Fitting a nanobody to a transcriptional antiterminator

How does one protein hold on to a surface where greasy side chains lie among charged ones? Burying the greasy groups is favorable, but each polar group that loses its water needs a new partner. That is the problem posed by our site, a patch of helix and strand on a transcriptional antiterminator from Shewanellaceae. Every structure and every verdict on binding here comes from computation, not measurement.

The target: MMTPYQPISCSLYDQIELACIKGKTIKIELLDGSEITAVPKTTETHSDKNEYLVLTNAEQEVSIRLDLIAMLHFCL

The starting nanobody: QVQLVESGGALVQPGGSLRLSCAASGFTVSSNIMRWYRQAPGKEREWVAGMYPGGRMTSYEDSVKGRFTISRDDARNTVYLQMNSLKPEDTAVYYCNVYIGRDYWGQGTQVTVSS

A model of the two together, with the target as the first chain:
């Protein structure tokens, strides 16, 4: 079973919104220490009632549950 | 079907103002992240401004901050880009964008700033 959804900080949520607005490649650090580099596109609430960050990498879509995100790095 | 149609591009002198429009159909602008991009001749398309649903957040490329304002009219399902204090380096084709399972773009509208 997936872990229960937990609210993320307002600061991290604002950074996620900003990243989606800019739509530039970013590096996302996950709570398990892994990293994903992709272009954030939007947030969505899925059928499980959890909120996800939707990103693309080479036109492939990836969704990450927001509460699994540790940090965003805005690559300039 | 998702469609975006930009308009309002014109030839204008430096220091002038223009308002661009992006008429949307097939989705509601108020429920989606809306973005403006521009592409100058020989350059890559670059992000200019974006707006999150509900009017919570807007953001701008540094070179246009304080000069450009993104806004929307929910009744007309239209997004605007108010462009003030225009400079020759603002010369480009301006595109409206939304992501709904894939990126959608309008045809673009040409803005030319020349003395």
């Amino acid at each position: 079973m997936m872990t229960p959804y937990q609210p993320i900080s307002c600061s991290l949520y604002d950074q996620i919104e900003l990243a989606c607005i800019k739509g530039k490649t970013i590096k996302i650090e996950l709570l398990d220490g892994s990293e994903i580099t992709a272009v954030p596109k939007t947030t969505e609430t899925h059928s499980d009632k959890n909120e996800y960050l939707v990103l693309t990498n080479a036109e492939q879509e990836v969704s990450i549950r927001l509460d699994l995100i540790a940090m965003l790095h805005f690559c300039l | 079907q998702v469609q975006l149609v930009e308009s309002g591009g014109a030839l204008v002198q430096p220091g002038g103002s223009l308002r661009l429009s992006c008429a949307a159909s097939g989705f509601t602008v108020s429920s989606n992240i809306m973005r403006w991009y521009r592409q100058a001749p020989g350059k890559e398309r670059e992000w200019v401004a974006g707006m999150y649903p509900g009017g919570r957040m807007t953001s701008y490329e540094d070179s246009v901050k304080g000069r450009f304002t993104i806004s929307r009219d929910d009744a007309r399902n239209t997004v605007y880009l108010q462009m003030n204090s225009l400079k020759p380096e603002d010369t480009a084709v301006y595109y409206c964008n939304v992501y709904i399972g894939r990126d959608y773009w309008g045809q673009g509208t040409q803005v030319t700033v020349s003395s």

Residues are numbered sequentially along each chain, without an antibody numbering scheme. At each step a script makes one change to the working design, the best so far, and we compare the two.

Q: Could R35S, in the binder's CDR1 loop, cost it some of its grip on the target?

A: Yes, the predicted grip loosens. Arg35 hydrogen-bonds to the backbone of target Cys20, Ile21 and Lys41, and serine is probably too short to reach them. The variant has no reliable bound pose, so its own contacts are unknown. We keep the starting design.

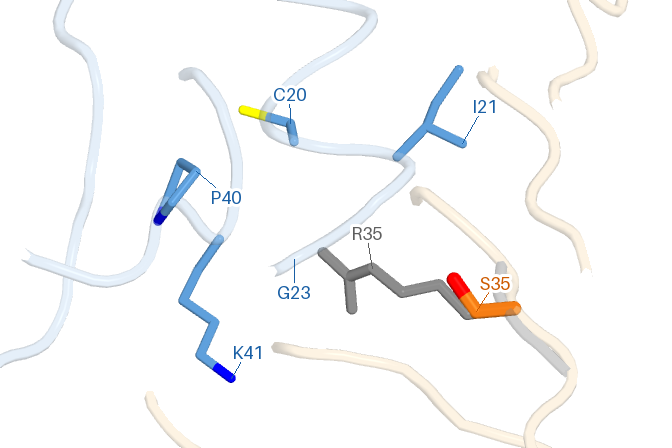
R35S is overlaid on the earlier pose, with the old side chain gray, the new one orange, and target residues including Cys20, Ile21 and Lys41 blue. In every panel, a dashed line is a polar contact in that particular model; the description keeps to bonds found in a majority of the models.

Q: Would I33V, also in CDR1, help or hurt the interaction?

A: It is predicted to help greatly. Ile33 rests against target Cys20, Ile21 and Thr42, while valine, one carbon smaller, keeps only Cys20 and Thr42. Binder Tyr52 now reaches Cys20 too, although binder Arg56 loses its salt bridge to target Glu17 and binder Met57 leaves target Leu18. Perhaps the smaller side chain lets the surfaces settle together more comfortably. Val33 enters the working design.

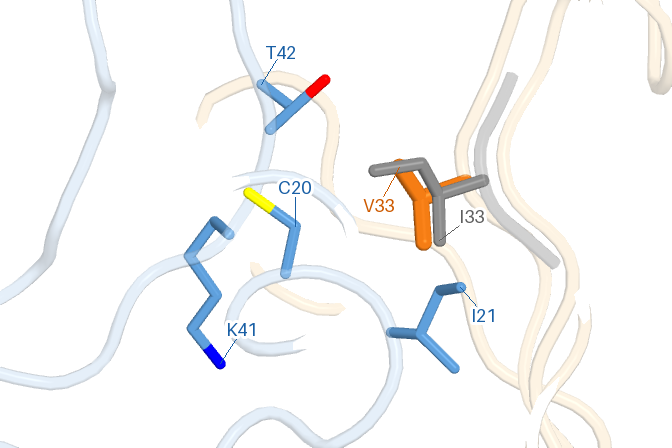
I33V is shown with target Cys20, Ile21, Lys41 and Thr42.

Q: How does G50R, in CDR2, change affinity for the target?

A: It probably lowers it, with a large predicted loss. Gly50, which has no side chain, only grazes target Ile21. Arginine gives no trustworthy pose, possibly because there is no room for a long, charged group. Glycine stays.

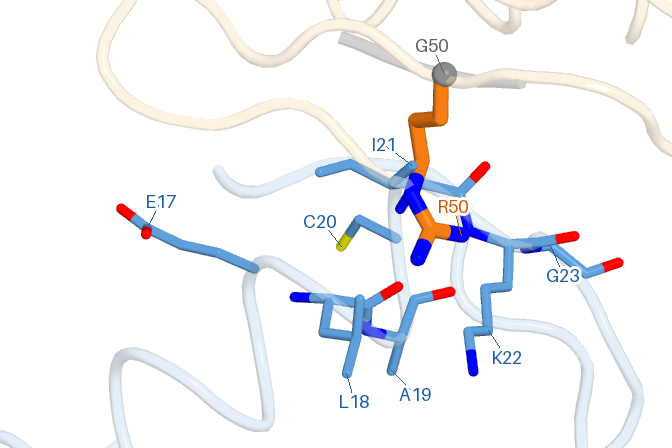
G50R is overlaid on the earlier pose, beside target Glu17 through Gly23.

Q: Could M57Y, in CDR2, weaken the binder's hold?

A: Yes, the modelled hold weakens. Met57 lies against target Asp14, Glu17 and Ile21. Tyrosine keeps these contacts and adds a hydrogen bond to Asp14, and binder Arg56 regains its salt bridge to Glu17. These apparent gains do not explain the loss. We keep methionine.

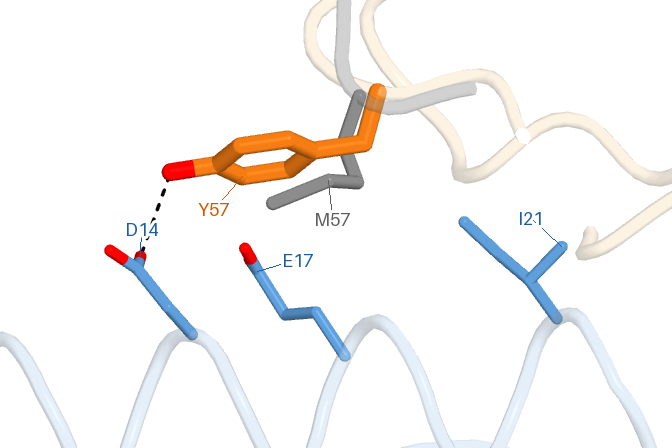
M57Y is shown with target Asp14, Glu17 and Ile21.

Q: Would G50Y, in CDR2, help or hurt?

A: Hurt, and badly, the prediction says. Where glycine just brushes target Ile21, a whole aromatic ring must now fit, and no dependable pose emerges. Tyrosine is neutral, so crowding would account for both this result and arginine's better than charge would. The change is dropped.

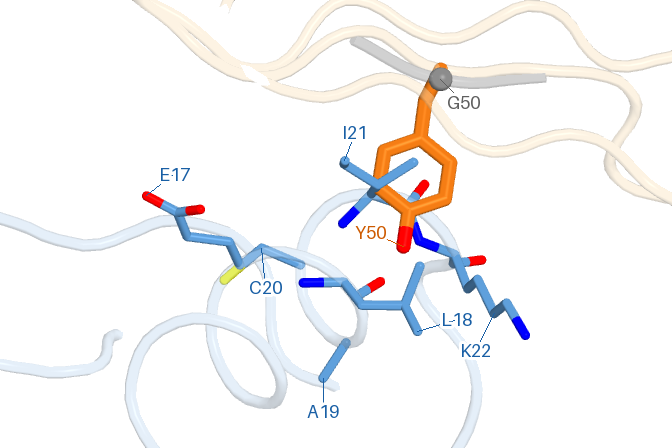
G50Y is overlaid on the earlier pose, beside target Glu17 through Lys22.

Q: What does Y52R, in CDR2, do to affinity?

A: Predicted affinity falls sharply. Tyr52 lies against target Glu17, Cys20 and Ile21 and hydrogen-bonds to Thr43. Arginine still touches Glu17 and Ile21 and forms a salt bridge with the glutamate, but gives up Cys20 and Thr43. The charge pair seems a poor trade for a ring that spans helix and strand. Tyrosine stays.

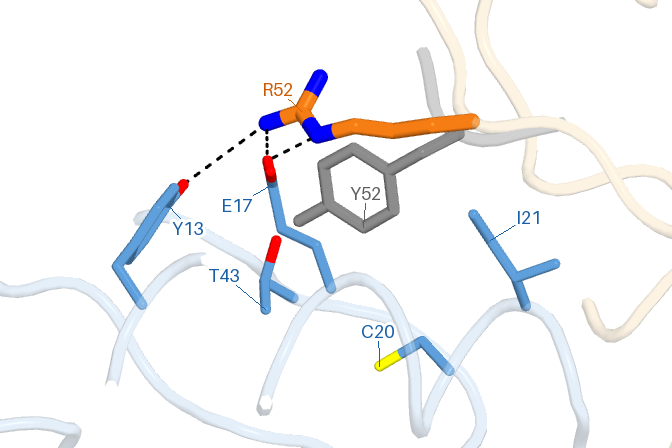
Y52R is shown with target Tyr13, Glu17, Cys20, Ile21 and Thr43.

Q: Could S59Y, in CDR2, cost the binder some grip?

A: Yes, the computed grip loosens a great deal. Ser59 skims target Leu18, Ile21 and Lys22. Tyrosine presses against Leu18 and Ile21, while binder Met57 loses contact with target Asp14. The ring may gain its contacts by disturbing the fit nearby. We keep serine.

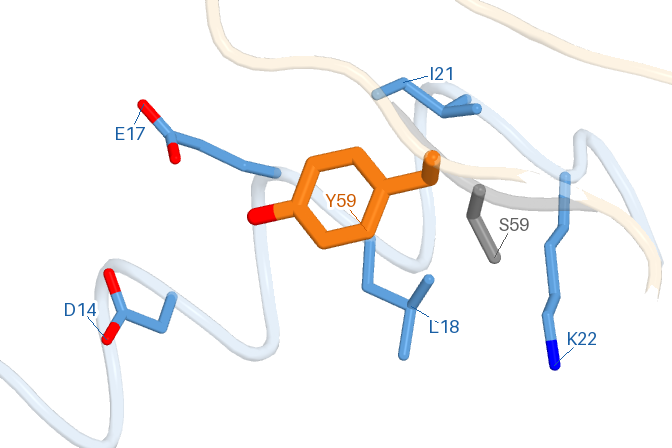
S59Y is shown with target Asp14, Leu18, Ile21 and Lys22.

Q: Would T58W, next door in CDR2, help or hurt the interaction?

A: Help, according to the prediction. Threonine and tryptophan alike make only glancing contact with target Ile21, and binder Met57 loses its contact with target Glu17, so the contacts leave the gain unexplained. Trp58 joins Val33 in the working design.

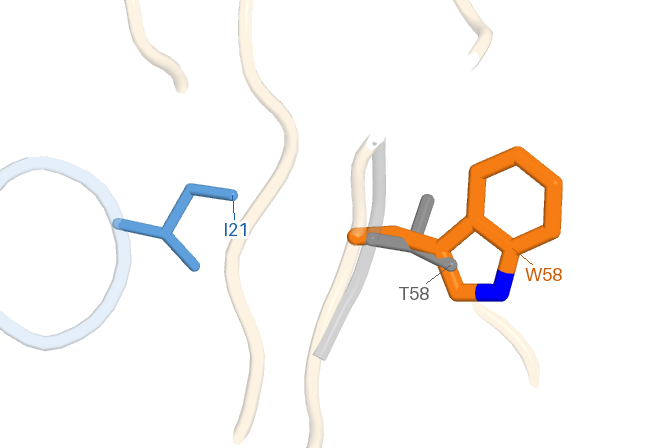
T58W is shown with target Ile21.

Q: How does G50P, in CDR2, affect affinity?

A: We expect a steep drop. Glycine's faint touch on target Ile21 gives way to a complex that cannot be placed with confidence. Proline adds bulk and restricts the backbone, and either could matter here. Glycine remains.

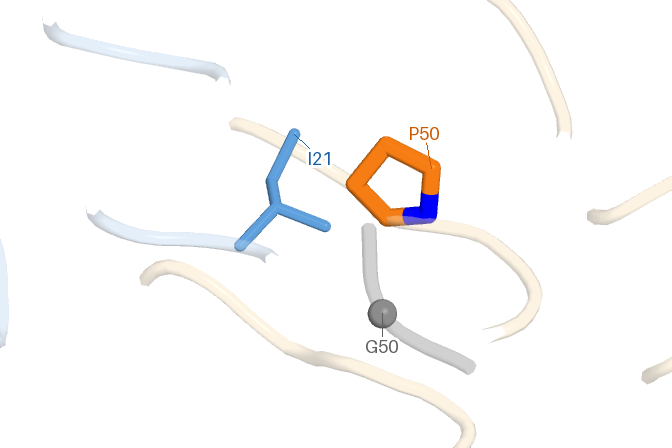
G50P is shown with target Ile21.

Q: Could Y99I, in CDR3, loosen the binder's grip?

A: Yes, the predicted grip is much looser. Tyr99 lies against target Lys41, Thr56 and Glu61 and hydrogen-bonds to that glutamate. Isoleucine has neither the flat ring nor the hydroxyl, which may be why it yields no reliable pose. We keep tyrosine.

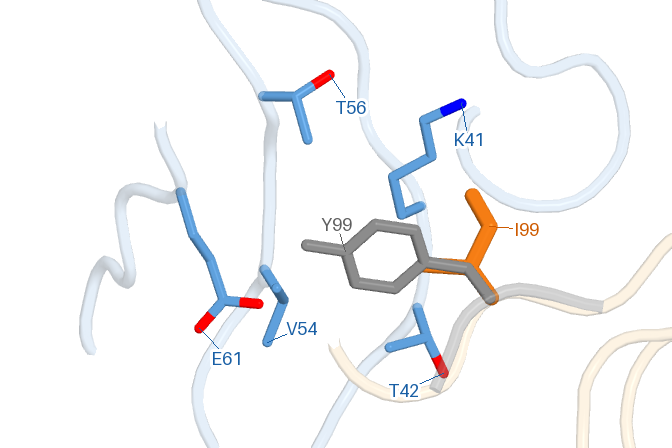
Y99I is overlaid on the earlier pose, near target Lys41, Thr56 and Glu61.

Q: Would R35L, in CDR1, help or hurt?

A: It is predicted to hurt severely, and the bound pose becomes uncertain. Leucine's side chain cannot replace arginine's hydrogen bonds to the backbone of target Cys20, Ile21 and Lys41. Taken with serine, this suggests that the position needs both reach and hydrogen-bond donors. Arginine stays.

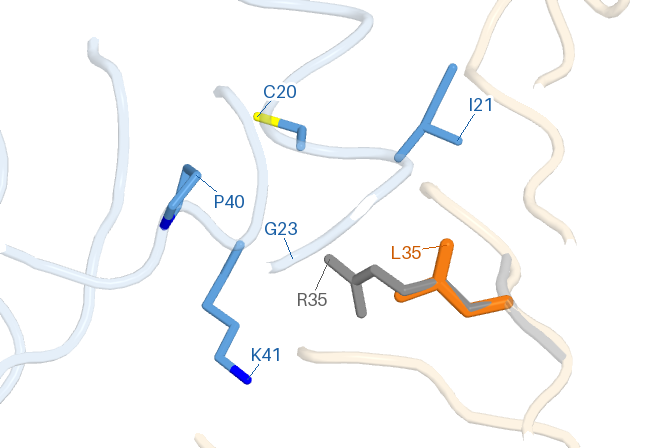
R35L is overlaid on the earlier pose, near target Cys20, Ile21 and Lys41.

Q: How does G50N, in CDR2, change affinity?

A: Computed affinity drops a long way, with no convincing pose. Asparagine is modest in size and tolerates some of glycine's unusual backbone shapes. Lack of space beside target Ile21, which even glycine brushes, is therefore the simplest reading of all the replacements here. We keep glycine.

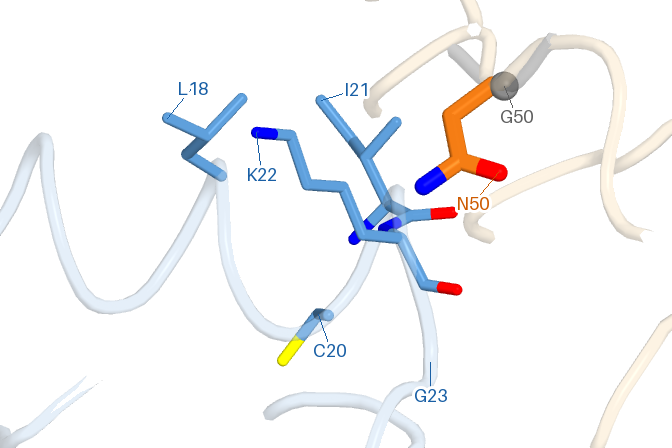
G50N is overlaid on the earlier pose, near target Leu18, Cys20, Ile21 and Lys22.

Q: Could S31R, in CDR1, cost the binder some of its hold?

A: No, the predicted hold stays about as before. Neither serine nor arginine makes a lasting contact with the target, so the new charge apparently finds no partner. With nothing gained, the working design keeps Ser31.

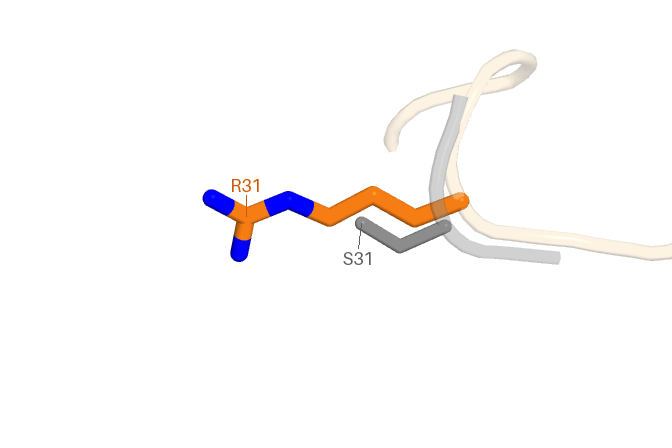
S31R is shown with no target residue close enough to draw.

Q: Would R35S help or hurt, now that the binder carries Val33 and Trp58?

A: Hurt, and this time the predicted loss is large. Arginine's bonds to the backbone of target Cys20, Ile21 and Lys41 are removed, and again no dependable pose is found. The changes adopted since do not appear to cover for them. Arg35 remains.

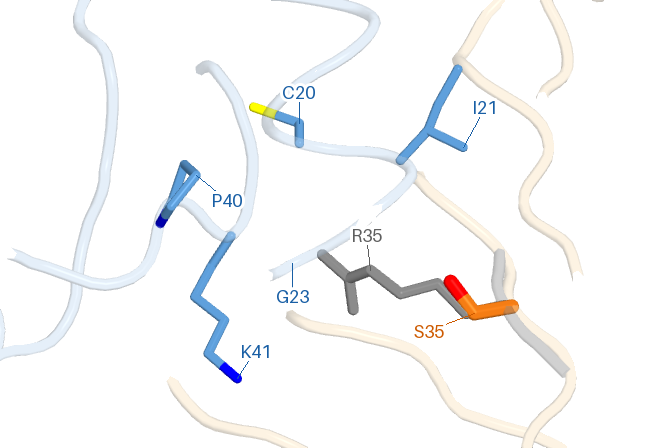
R35S is overlaid on the earlier pose, near target Cys20, Ile21, Pro40 and Lys41.

Q: What does S59I, in CDR2, do to affinity?

A: It is expected to lower it greatly. Serine sits lightly by target Leu18, Ile21 and Lys22. Isoleucine might seem a natural partner for the first two, yet the variant has no settled pose. As with tyrosine, the side chain may be too large for the gap. Serine stays.

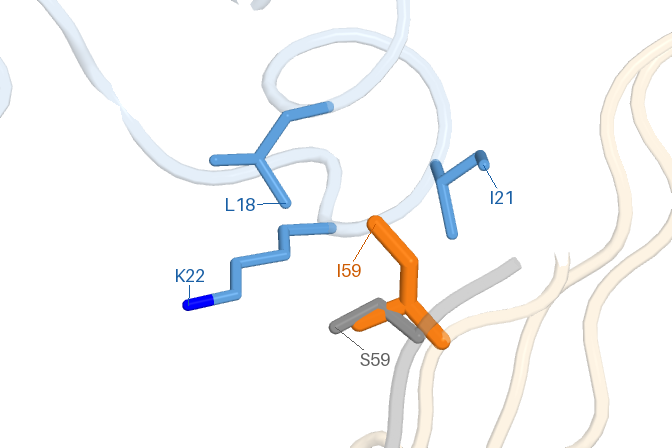
S59I is shown with target Leu18, Ile21 and Lys22.

Q: Could D103Y, in CDR3, weaken the grip?

A: Yes, the modelled grip is far weaker. Asp103 forms a salt bridge with target Lys41, whereas tyrosine leans on that lysine and hydrogen-bonds to it. Binder Arg56 also gains salt bridges to target Asp14 and Glu17. These additions apparently cannot replace a negative charge beside Lys41. We keep aspartate.

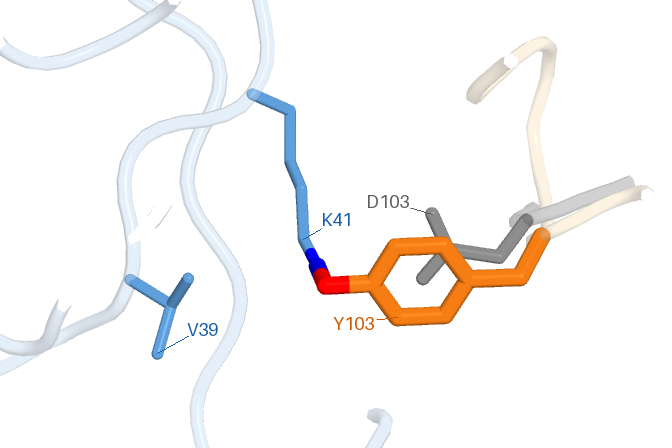
D103Y is shown with target Val39 and Lys41.

Q: Would V33L, in CDR1, help or hurt the interaction?

A: Hurt, by the prediction. Valine touches target Cys20 and Thr42, and leucine trades Thr42 for Ile21. Binder Tyr52 gains packing and a backbone hydrogen bond with target Thr43, and binder Arg56 bonds to target Tyr13. The longer side chain may shift the interface into a less favorable fit despite these contacts. Valine stays.

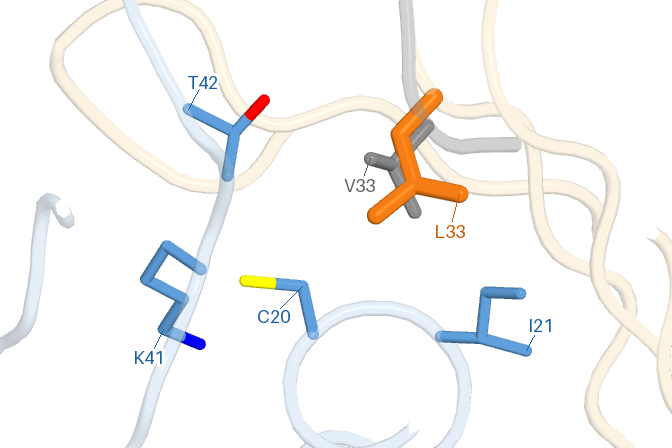
V33L is shown with target Cys20, Ile21, Lys41 and Thr42.

Q: How does V33I, which restores the starting residue, change affinity?

A: Predicted affinity falls steeply. Isoleucine adds target Ile21 to valine's contacts with Cys20 and Thr42, and binder Tyr52 loses Cys20, mirroring the second step. Both larger residues touch Ile21 and both fare worse than valine, which suggests crowding. We keep Val33.

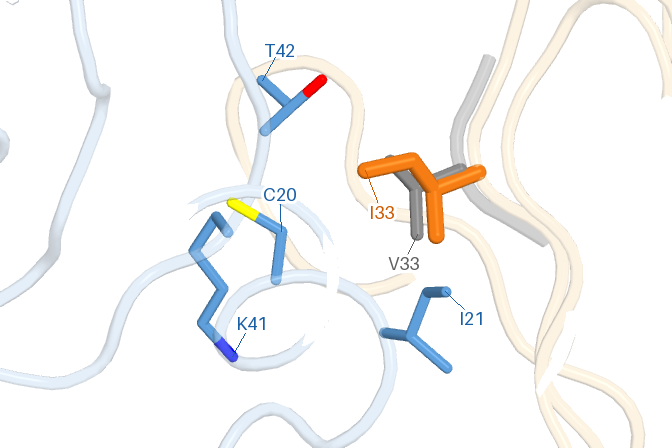
V33I is shown with target Cys20, Ile21, Lys41 and Thr42.

Q: Could G101R, in CDR3, cost the binder some of its grip?

A: No, the predicted grip tightens. Gly101 scarcely reaches target Glu61, while arginine forms salt bridges with both Glu44 and Glu61. Its length and positive charge seem well matched to this acidic patch on the target's strands. Arg101 enters the working design.

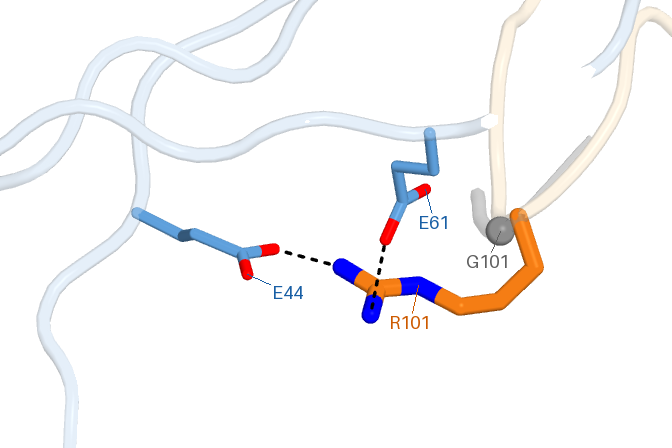
G101R is shown with target Glu44 and Glu61.

The best design overall is I33V+T58W+G101R. It is predicted to bind far better than the start, and its interface is modelled with confidence.

Its sequence: QVQLVESGGALVQPGGSLRLSCAASGFTVSSNVMRWYRQAPGKEREWVAGMYPGGRMWSYEDSVKGRFTISRDDARNTVYLQMNSLKPEDTAVYYCNVYIRRDYWGQGTQVTVSS

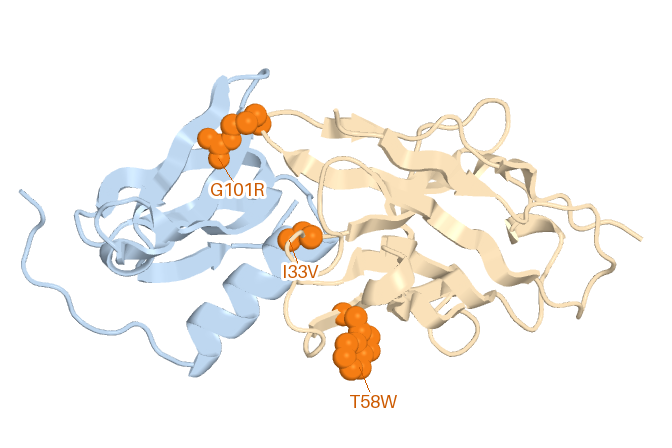
The whole final complex is shown with the target pale blue, the binder pale orange, and the side chains changed by I33V+T58W+G101R as orange spheres.

So what does this target want from a binder? Around target Cys20 and Ile21, the predictions favor a long hydrogen-bond donor, Arg35, to reach the backbone, a small hydrophobic Val33, and an aromatic Tyr52 that also bonds to target Thr43. Flexible Met57 is preferred to tyrosine along the helix. The binder's framework Trp47 covers target Ile21, Lys22 and Lys24, though no step tests it, and its Trp58 is favored for reasons the contacts do not reveal.

On the strands, the predictions favor matched charges: binder Asp103 against target Lys41, and binder Arg101 against target Glu44 and Glu61. Binder Tyr99 supplies a ring for packing and a hydroxyl for Glu61.

They argue against replacing the binder's Gly50, putting bulky residues in place of Ser59, or enlarging Val33. They also warn against judging a change by the contacts it adds, since several variants gain contacts and still lose predicted affinity.